The target was a bacterial response regulator.

Target sequence: MAAHRIMIVDDELDFGTTLAERLELRGFAAKAVGGAEEAMAALAADWRPDVVLLDLMMPGVDGLATLDLIKQRDPGIQVIILTGHGSTESGIIGMQRGLFDYLMKPVDIGELVARINEAGDR

Starting binder sequence: MTEIERIIAEFEEILELYVDGLKQGSLGEAKEAKARFRERYRDLPELMEKVLAMLDRQIERIKRQ

Predicted structure:
């Protein structure tokens, strides 16, 4: 099992930071950022995740647009949407745009780890 | 209506058939609809693998309710 680098993009930084800590306890290298601008800045600064956990419902930013920016920057980065306010439409559109998986909060940490490892091994 | 819009509509129709089938005690119509969905889009295997996995998770959530 390879250790993967995980970026969490969620404007609720308490959630993102807590999730990063839980992932680090399980052997991942994890970093939480508060939005798309910070995510793209990290990519520009050569901090490249294997997997991005992306929230759709961030103020002022379309989460599907963020998926597009990440994939345009590096198509090899795998993106999992993890959101409390998802829809069938956003999930299927995301799949068409290269999304690896679409998960609703709350998610079991074991299920999330399994999805992360599957995405990272691609 | 675009192809992705048709896929979305058919996905949601299948979920409603599962809801109705559980109320009526028969999932035959829902299962047939899912099989037709898989076949209709067999030329989009990468998308449909992901879409069908999502569909299966939603079906399981419905069954648990």
């Amino acid at each position: 099992m390879a250790a993967h680098r995980i970026m969490i993009v969620d404007d609720e930084l308490d959630f993102g930071t807590t999730l990063a800590e839980r992932l680090e306890l399980r052997g991942f290298a994890a970093k939480a950022v508060g939005g798309a601008e910070e995510a793209m800045a990290a990519l520009a600064a050569d901090w490249r995740p294997d997997v991005v956990l992306l929230d759709l419902m961030m103020p002022g930013v379309d989460g599907l647009a963020t998926l597009d920016l990440i994939k345009q920057r590096d198509p090899g980065i795998q993106v999992i949407i993890l959101t409390g306010h998802g829809s069938t439409e956003s999930g299927i559109i995301g799949m068409q745009r290269g999304l690896f998986d679409y998960l609703m909060k709350p998610v079991d940490i074991g299920e999330l780890v399994a999805r992360i490892n599957e995405a990272g091994d691609r | 209506m675009t192809e992705i819009e048709r896929i979305i509509a058919e996905f949601e129709e299948i979920l409603e058939l599962y809801v109705d089938g559980l109320k009526q005690g028969s999932l035959g119509e829902a299962k047939e609809a899912k099989a037709r969905f898989r076949e209709r889009y067999r030329d989009l295997p990468e998308l449909m693998e992901k879409v069908l996995a999502m569909l299966d998770r939603q079906i399981e959530r419905i069954k648990r309710q």

All structures and outcomes described here were computed with a structural model, and none has been verified by measurement.

## Step 1: I8K and L47F

In the starting design, the first reference, binder I8 in helix 1 packed against target E89 and I92, and binder L47 in helix 3 against target M95 and Q96. With I8K and L47F, predicted affinity was far lower, and the model could not place the binder with confidence. Lysine's charge may have been unwelcome beside target I92, or the phenylalanine ring too bulky.

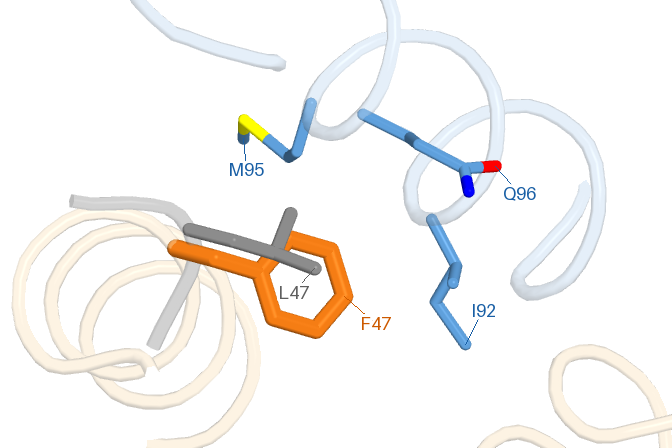
L47F near target I92, M95 and Q96, with the old side chain gray, the new one orange and target residues blue. In every panel, a dashed line is a polar contact in that particular model; the text counts only contacts that most of the models share.

## Step 2: L47F and V51L

L47F was next paired with V51L, one turn along helix 3, where the valine touched target I92. The variant scored below the reference and had no reliable pose. Both edits kept hydrophobic character but added volume, so crowding against the target's helix was a possible cause.

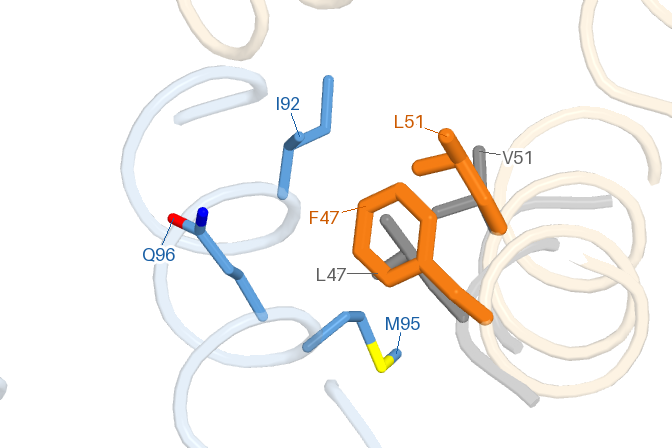
L47F and V51L beside target I92, M95 and Q96.

## Step 3: F11M and E12R

Binder F11 lay against target T88 and I92, and its neighbor E12 against T88. F11M with E12R proved far inferior by the score, and the binding arrangement became uncertain. A rigid ring had become a flexible chain and a negative charge had become positive; either could have unsettled this part of helix 1.

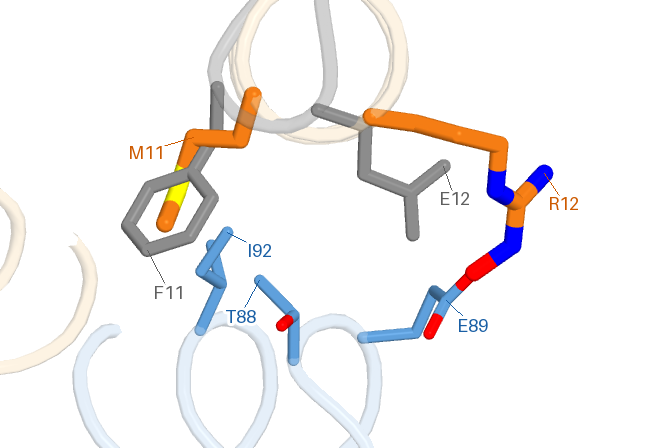
F11M and E12R with target T88, E89 and I92.

## Step 4: I7L, I8P and K50G

Binder I7 and I8 both touched target I92, with I8 also reaching E89. Binder K50 rested on target M95 and hydrogen-bonded to the backbone of L99, in a loop. After I7L, I8P and K50G, predicted affinity decreased sharply, and no dependable pose emerged. Proline and glycine both tend to destabilize helices, and glycine had no side chain to reach the loop.

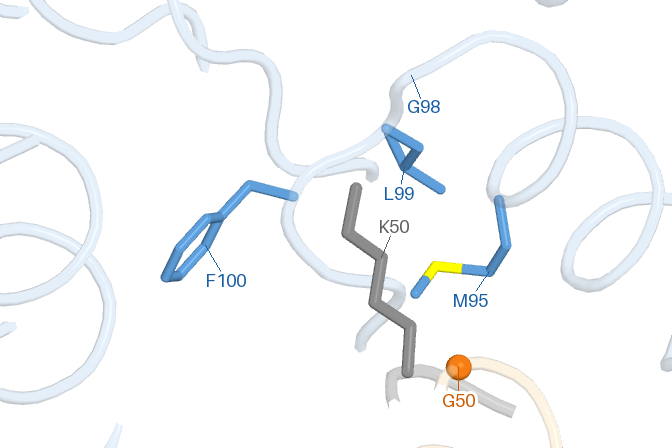
K50G near target M95, G98, L99 and F100.

## Step 5: I4M, L47E and R57Q

Binder I4 contacted target Q96, and L47 covered M95 and Q96. Binder R57 formed a salt bridge with target D101, although it sat near the positive R115. The combination I4M, L47E and R57Q scored far below the reference, with no trustworthy placement. Glutamate would be a poor partner for nonpolar M95, and neutral glutamine could not form the salt bridge, but these costs could not be separated.

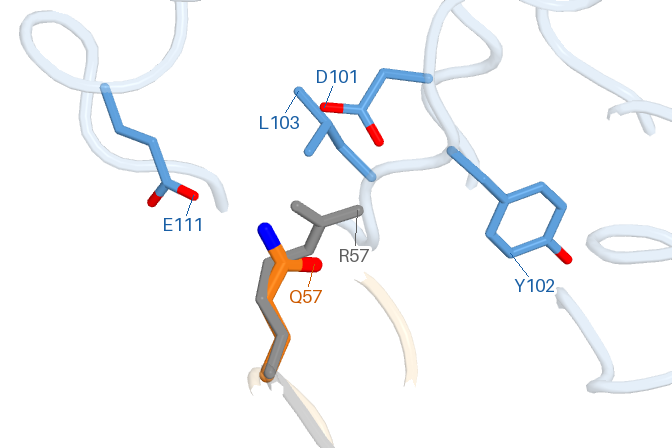
R57Q, with the variant laid onto the earlier design's pose, near target D101, Y102, L103 and E111.

## Step 6: I8L and L47I

I8L and L47I exchanged isomers at the binder positions facing target E89 and I92, and M95 and Q96, respectively. Predicted affinity was much lower, and the pose was unresolved. Size and hydrophobicity had not changed, which suggested that the position of a side chain's branch mattered at one or both sites.

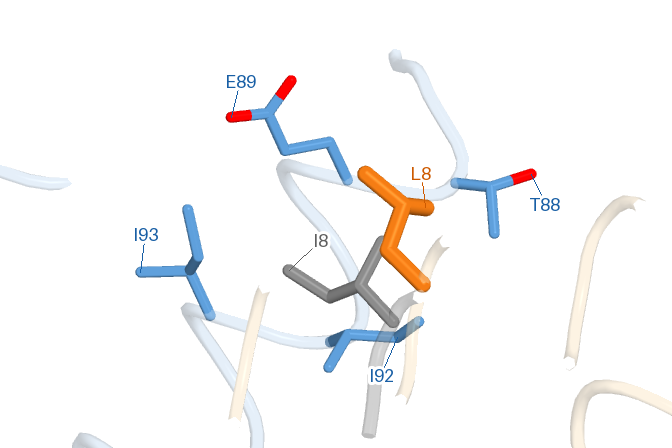
I8L among target T88, E89, I92 and I93.

## Step 7: I4K, L47I and K50S

Here I4K replaced the binder's contact with target Q96, L47I its contact with M95 and Q96, and K50S the lysine spanning M95 and the L99 backbone. The design was greatly inferior by the score and could not be docked convincingly. Serine was probably too short to stand in for lysine, though L47I had also been part of the previous loss.

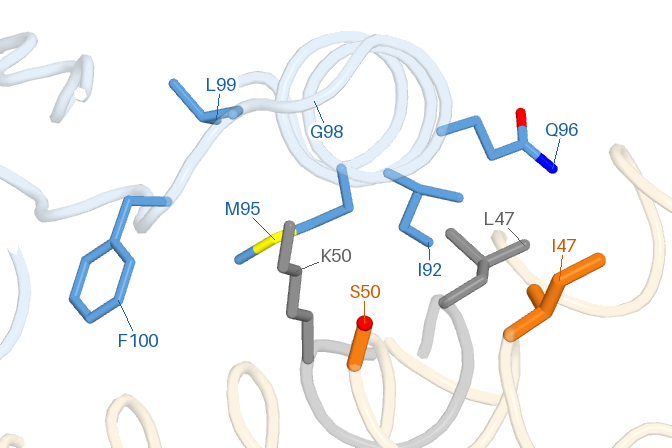
K50S and L47I with target I92, M95, Q96, G98, L99 and F100.

## Step 8: I8T and A9E

I8T changed the binder residue lying on target E89 and I92, while A9E changed one with no steady target contact. Predicted affinity increased, and this design became the reference, with both edits carried forward.

Binder T8 packed on target T88 and E89, and E9 still made no lasting contact. Threonine retained isoleucine's branching near the backbone but was smaller and more polar, which may have suited these polar neighbors. Glutamate might have acted through the binder's own helix. Elsewhere, binder F11 lost target I92, binder M54 lost T88, and binder E5 came close to the like-charged E89, so the contacts alone did not explain the gain.

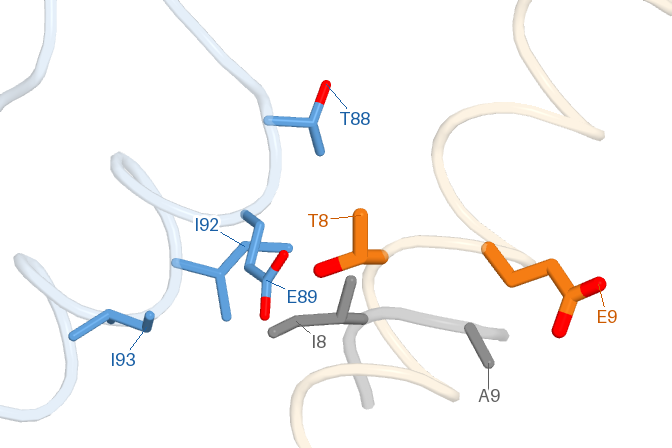
I8T and A9E near target T88, E89, I92 and I93.

## Step 9: I4V and E12A

In the new reference, binder I4 touched target I92 and Q96, and binder E12 both packed against T88 and hydrogen-bonded to it. I4V with E12A lowered predicted affinity. V4 kept only the I92 contact, and A12 had no steady partner. The missing hydrogen bond was a plausible cause, although the valine had also given up a contact.

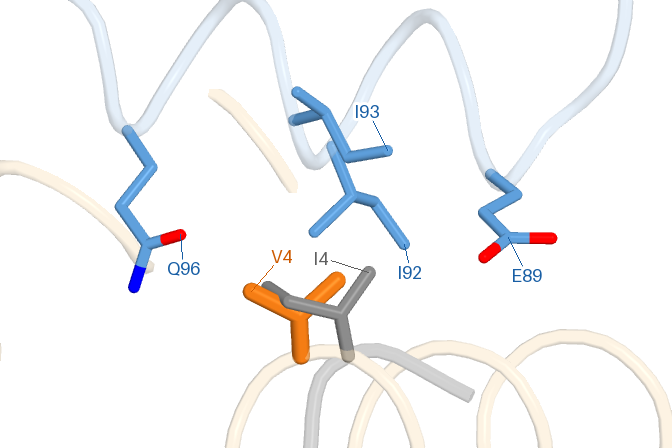
I4V with target E89, I92, I93 and Q96.

## Step 10: E5A and E12L

E5A removed the binder's negative charge near target E89, and E12L replaced the hydrogen-bond partner of target T88. The pair scored well below the reference, a large loss. A5 only grazed E89, while L12 packed on T88 without a hydrogen bond. Together with step 9, this suggested that position 12 needed a polar partner for T88, and that any relief of repulsion at position 5 did not compensate.

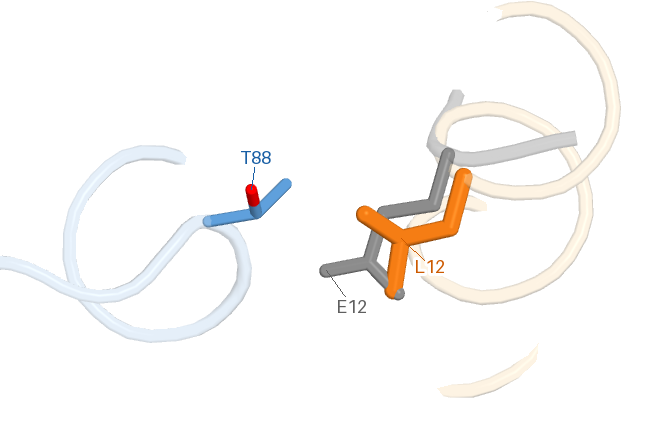
E12L beside target T88.

## Step 11: T8I, F11L and E12K

Binder T8, F11 and E12 all met target T88, with T8 also touching E89 and E12 supplying the hydrogen bond. Under T8I, F11L and E12K, predicted affinity fell steeply, and the model found no settled pose. As in step 3, the ring and the acidic side chain had been removed together. Lysine, like arginine, could not accept a hydrogen bond from T88 as glutamate could, which may have contributed.

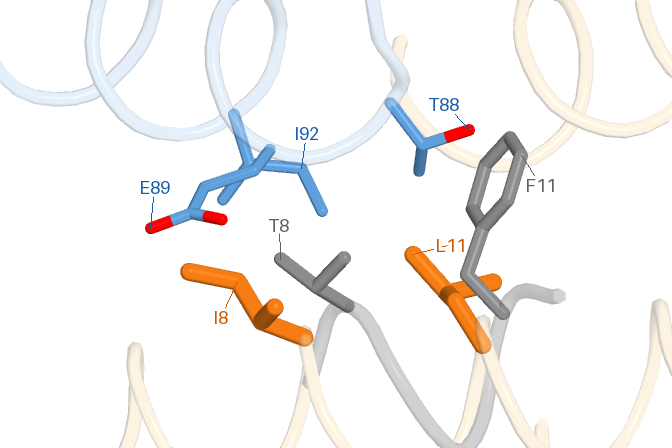
T8I and F11L near target T88, E89 and I92.

## Step 12: E5Q and K50I

E5Q neutralized the binder charge beside target E89, and K50I replaced the lysine that lay on M95 and bonded to the L99 backbone. The result was far inferior by the score, with the binder's position left in doubt. Isoleucine could offer M95 a nonpolar surface, but its side chain had no donor for the loop, a possible reason for the loss.

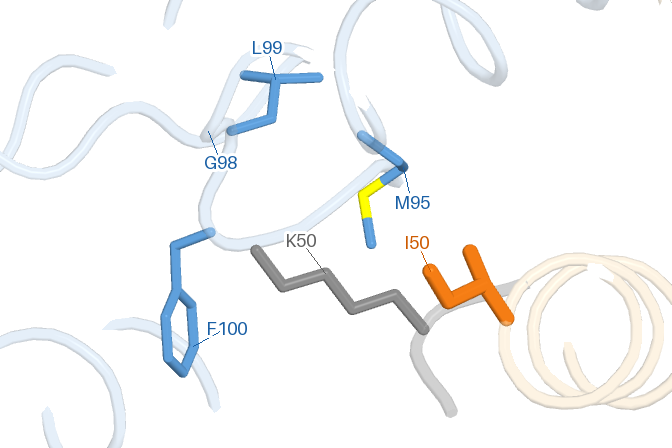
K50I with target M95, G98, L99 and F100.

## Step 13: I7V and K50L

I7V shortened a binder side chain resting on target I92, and K50L put leucine at the contact with M95 and L99. Predicted affinity was much lower, again without a credible pose. This was consistent with a need for the hydrogen bond from position 50, although thinner packing on I92 could also have been responsible.

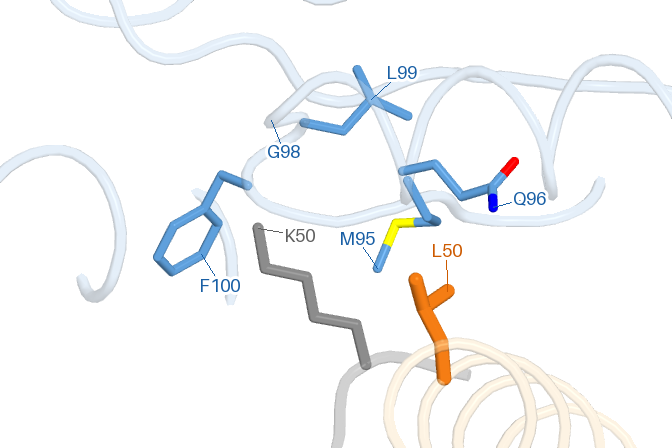
K50L near target M95, Q96, G98, L99 and F100.

## Step 14: I4V, V51I and M54N

In the reference, binder I4 touched target I92 and Q96, V51 touched I92, and M54 lay on M95 and Y102. With I4V, V51I and M54N, predicted affinity was far higher. All three edits passed into the new reference.

Binder V4 now met target I93, and I51 stayed on I92 with one more carbon to offer. Binder N54 kept the packing on M95 and Y102 and added hydrogen bonds to D101, Y102 and the backbone of Y102. Binder R57 also gained packing against target R115. Asparagine's amide can both donate and accept hydrogen bonds, which suited this target strand and was a likely source of the gain, though no variant isolated it.

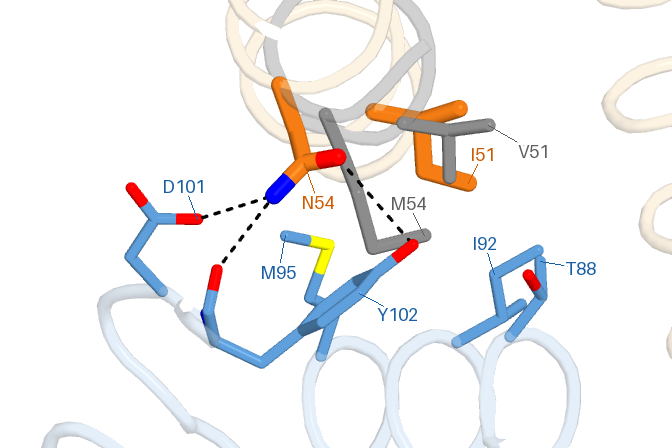
M54N and V51I with target T88, I92, M95, D101 and Y102.

## Step 15: V4I and N54F

V4I restored isoleucine at the binder position touching target I93, and N54F replaced the asparagine bonded to D101 and Y102. The variant scored far below the reference. Binder I4 reached target I92, I93 and Q96, F11 regained I92, and F54 still packed on M95 and Y102. However, the hydrogen bonds from position 54 vanished, as did the packing of binder R57 on R115. The extra nonpolar contact apparently could not make up for those losses.

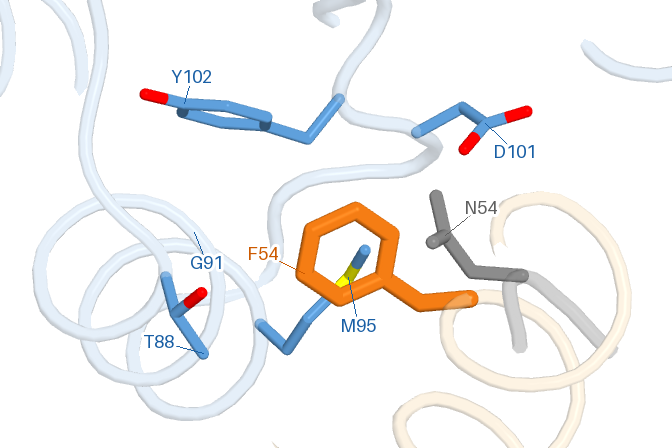
N54F among target T88, G91, M95, D101 and Y102.

## Step 16: K50R and R61L

K50R altered the binder's contact with target M95 and L99, while R61L replaced an arginine that formed a salt bridge with target E111. Predicted affinity decreased greatly. R50 preserved both the packing and the backbone hydrogen bond, whereas L61 scarcely reached E111. The lost salt bridge was therefore the likelier cause, though arginine at 50 was not tested alone.

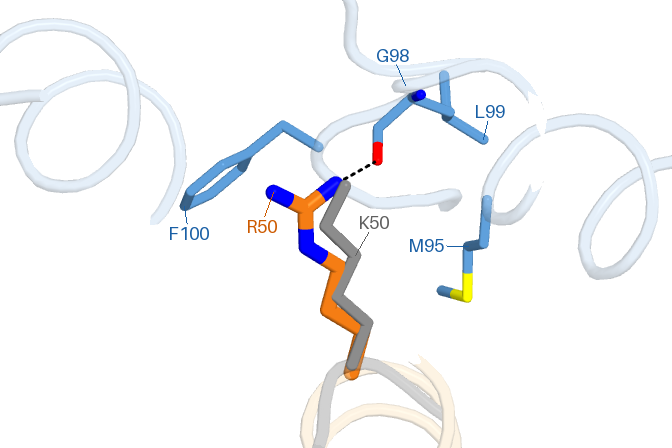
K50R beside target M95, G98, L99 and F100.

## Step 17: E5H and I51G

E5H replaced the binder glutamate near target E89, and I51G removed the side chain packed on target I92. The design was far inferior by the score and yielded no secure pose. Glycine probably left a gap over I92 and loosened helix 3, and the effect of the histidine could not be told apart.

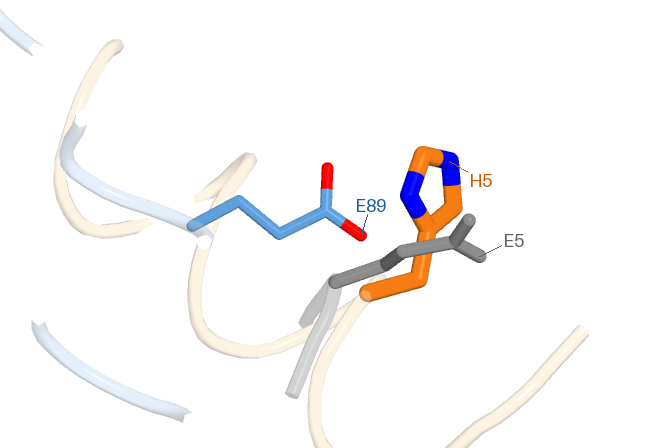
E5H near target E89.

## The resulting design

The best design overall came from step 14 and carried I4V, I8T, A9E, V51I and M54N. Its predicted affinity was far higher than that of the starting design, and its interface was modelled with confidence.

Final binder sequence: MTEVERITEEFEEILELYVDGLKQGSLGEAKEAKARFRERYRDLPELMEKILANLDRQIERIKRQ

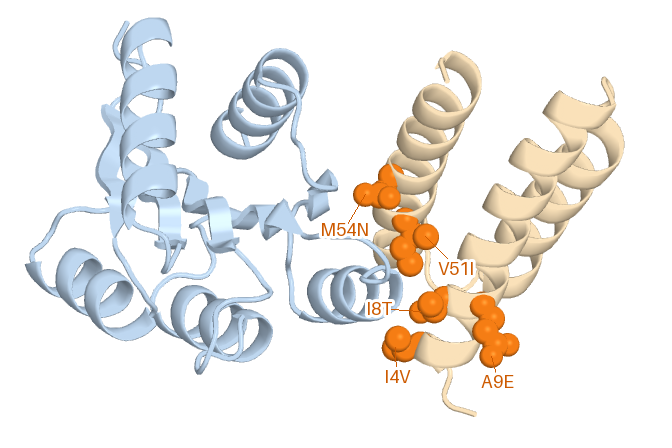
The whole final complex, with the target pale blue, the binder pale orange and the side chains that differ from the start as orange spheres.

## What the target wanted

The predictions favored a closely fitted hydrophobic center on the target's helix: binder V4 on I93, I7 and I51 on I92, and L47 on M95 and Q96. Every variant that replaced L47 fared worse, even with its isomer. Around target T88 and E89, they favored a small polar T8, an aromatic F11 and an E12 able to hydrogen-bond to T88.

Along binder helix 3, the predictions favored specific polar partners. These were a long donor at 50 for the target's L99 backbone, asparagine at 54 for D101 and Y102, glutamine at 58 for Y102, and arginines at 57 and 61 for salt bridges with D101 and E111. Q58 was never varied, and because edits always came in groups, each preference remained an inference.

The predictions disfavored proline or glycine in the contact helices, positive charge at position 12, and nonpolar replacements for the hydrogen-bonding or salt-bridging residues at 12, 50, 54 and 61. Binder E5 remained near the like-charged target E89, yet no variant that replaced it scored above its reference.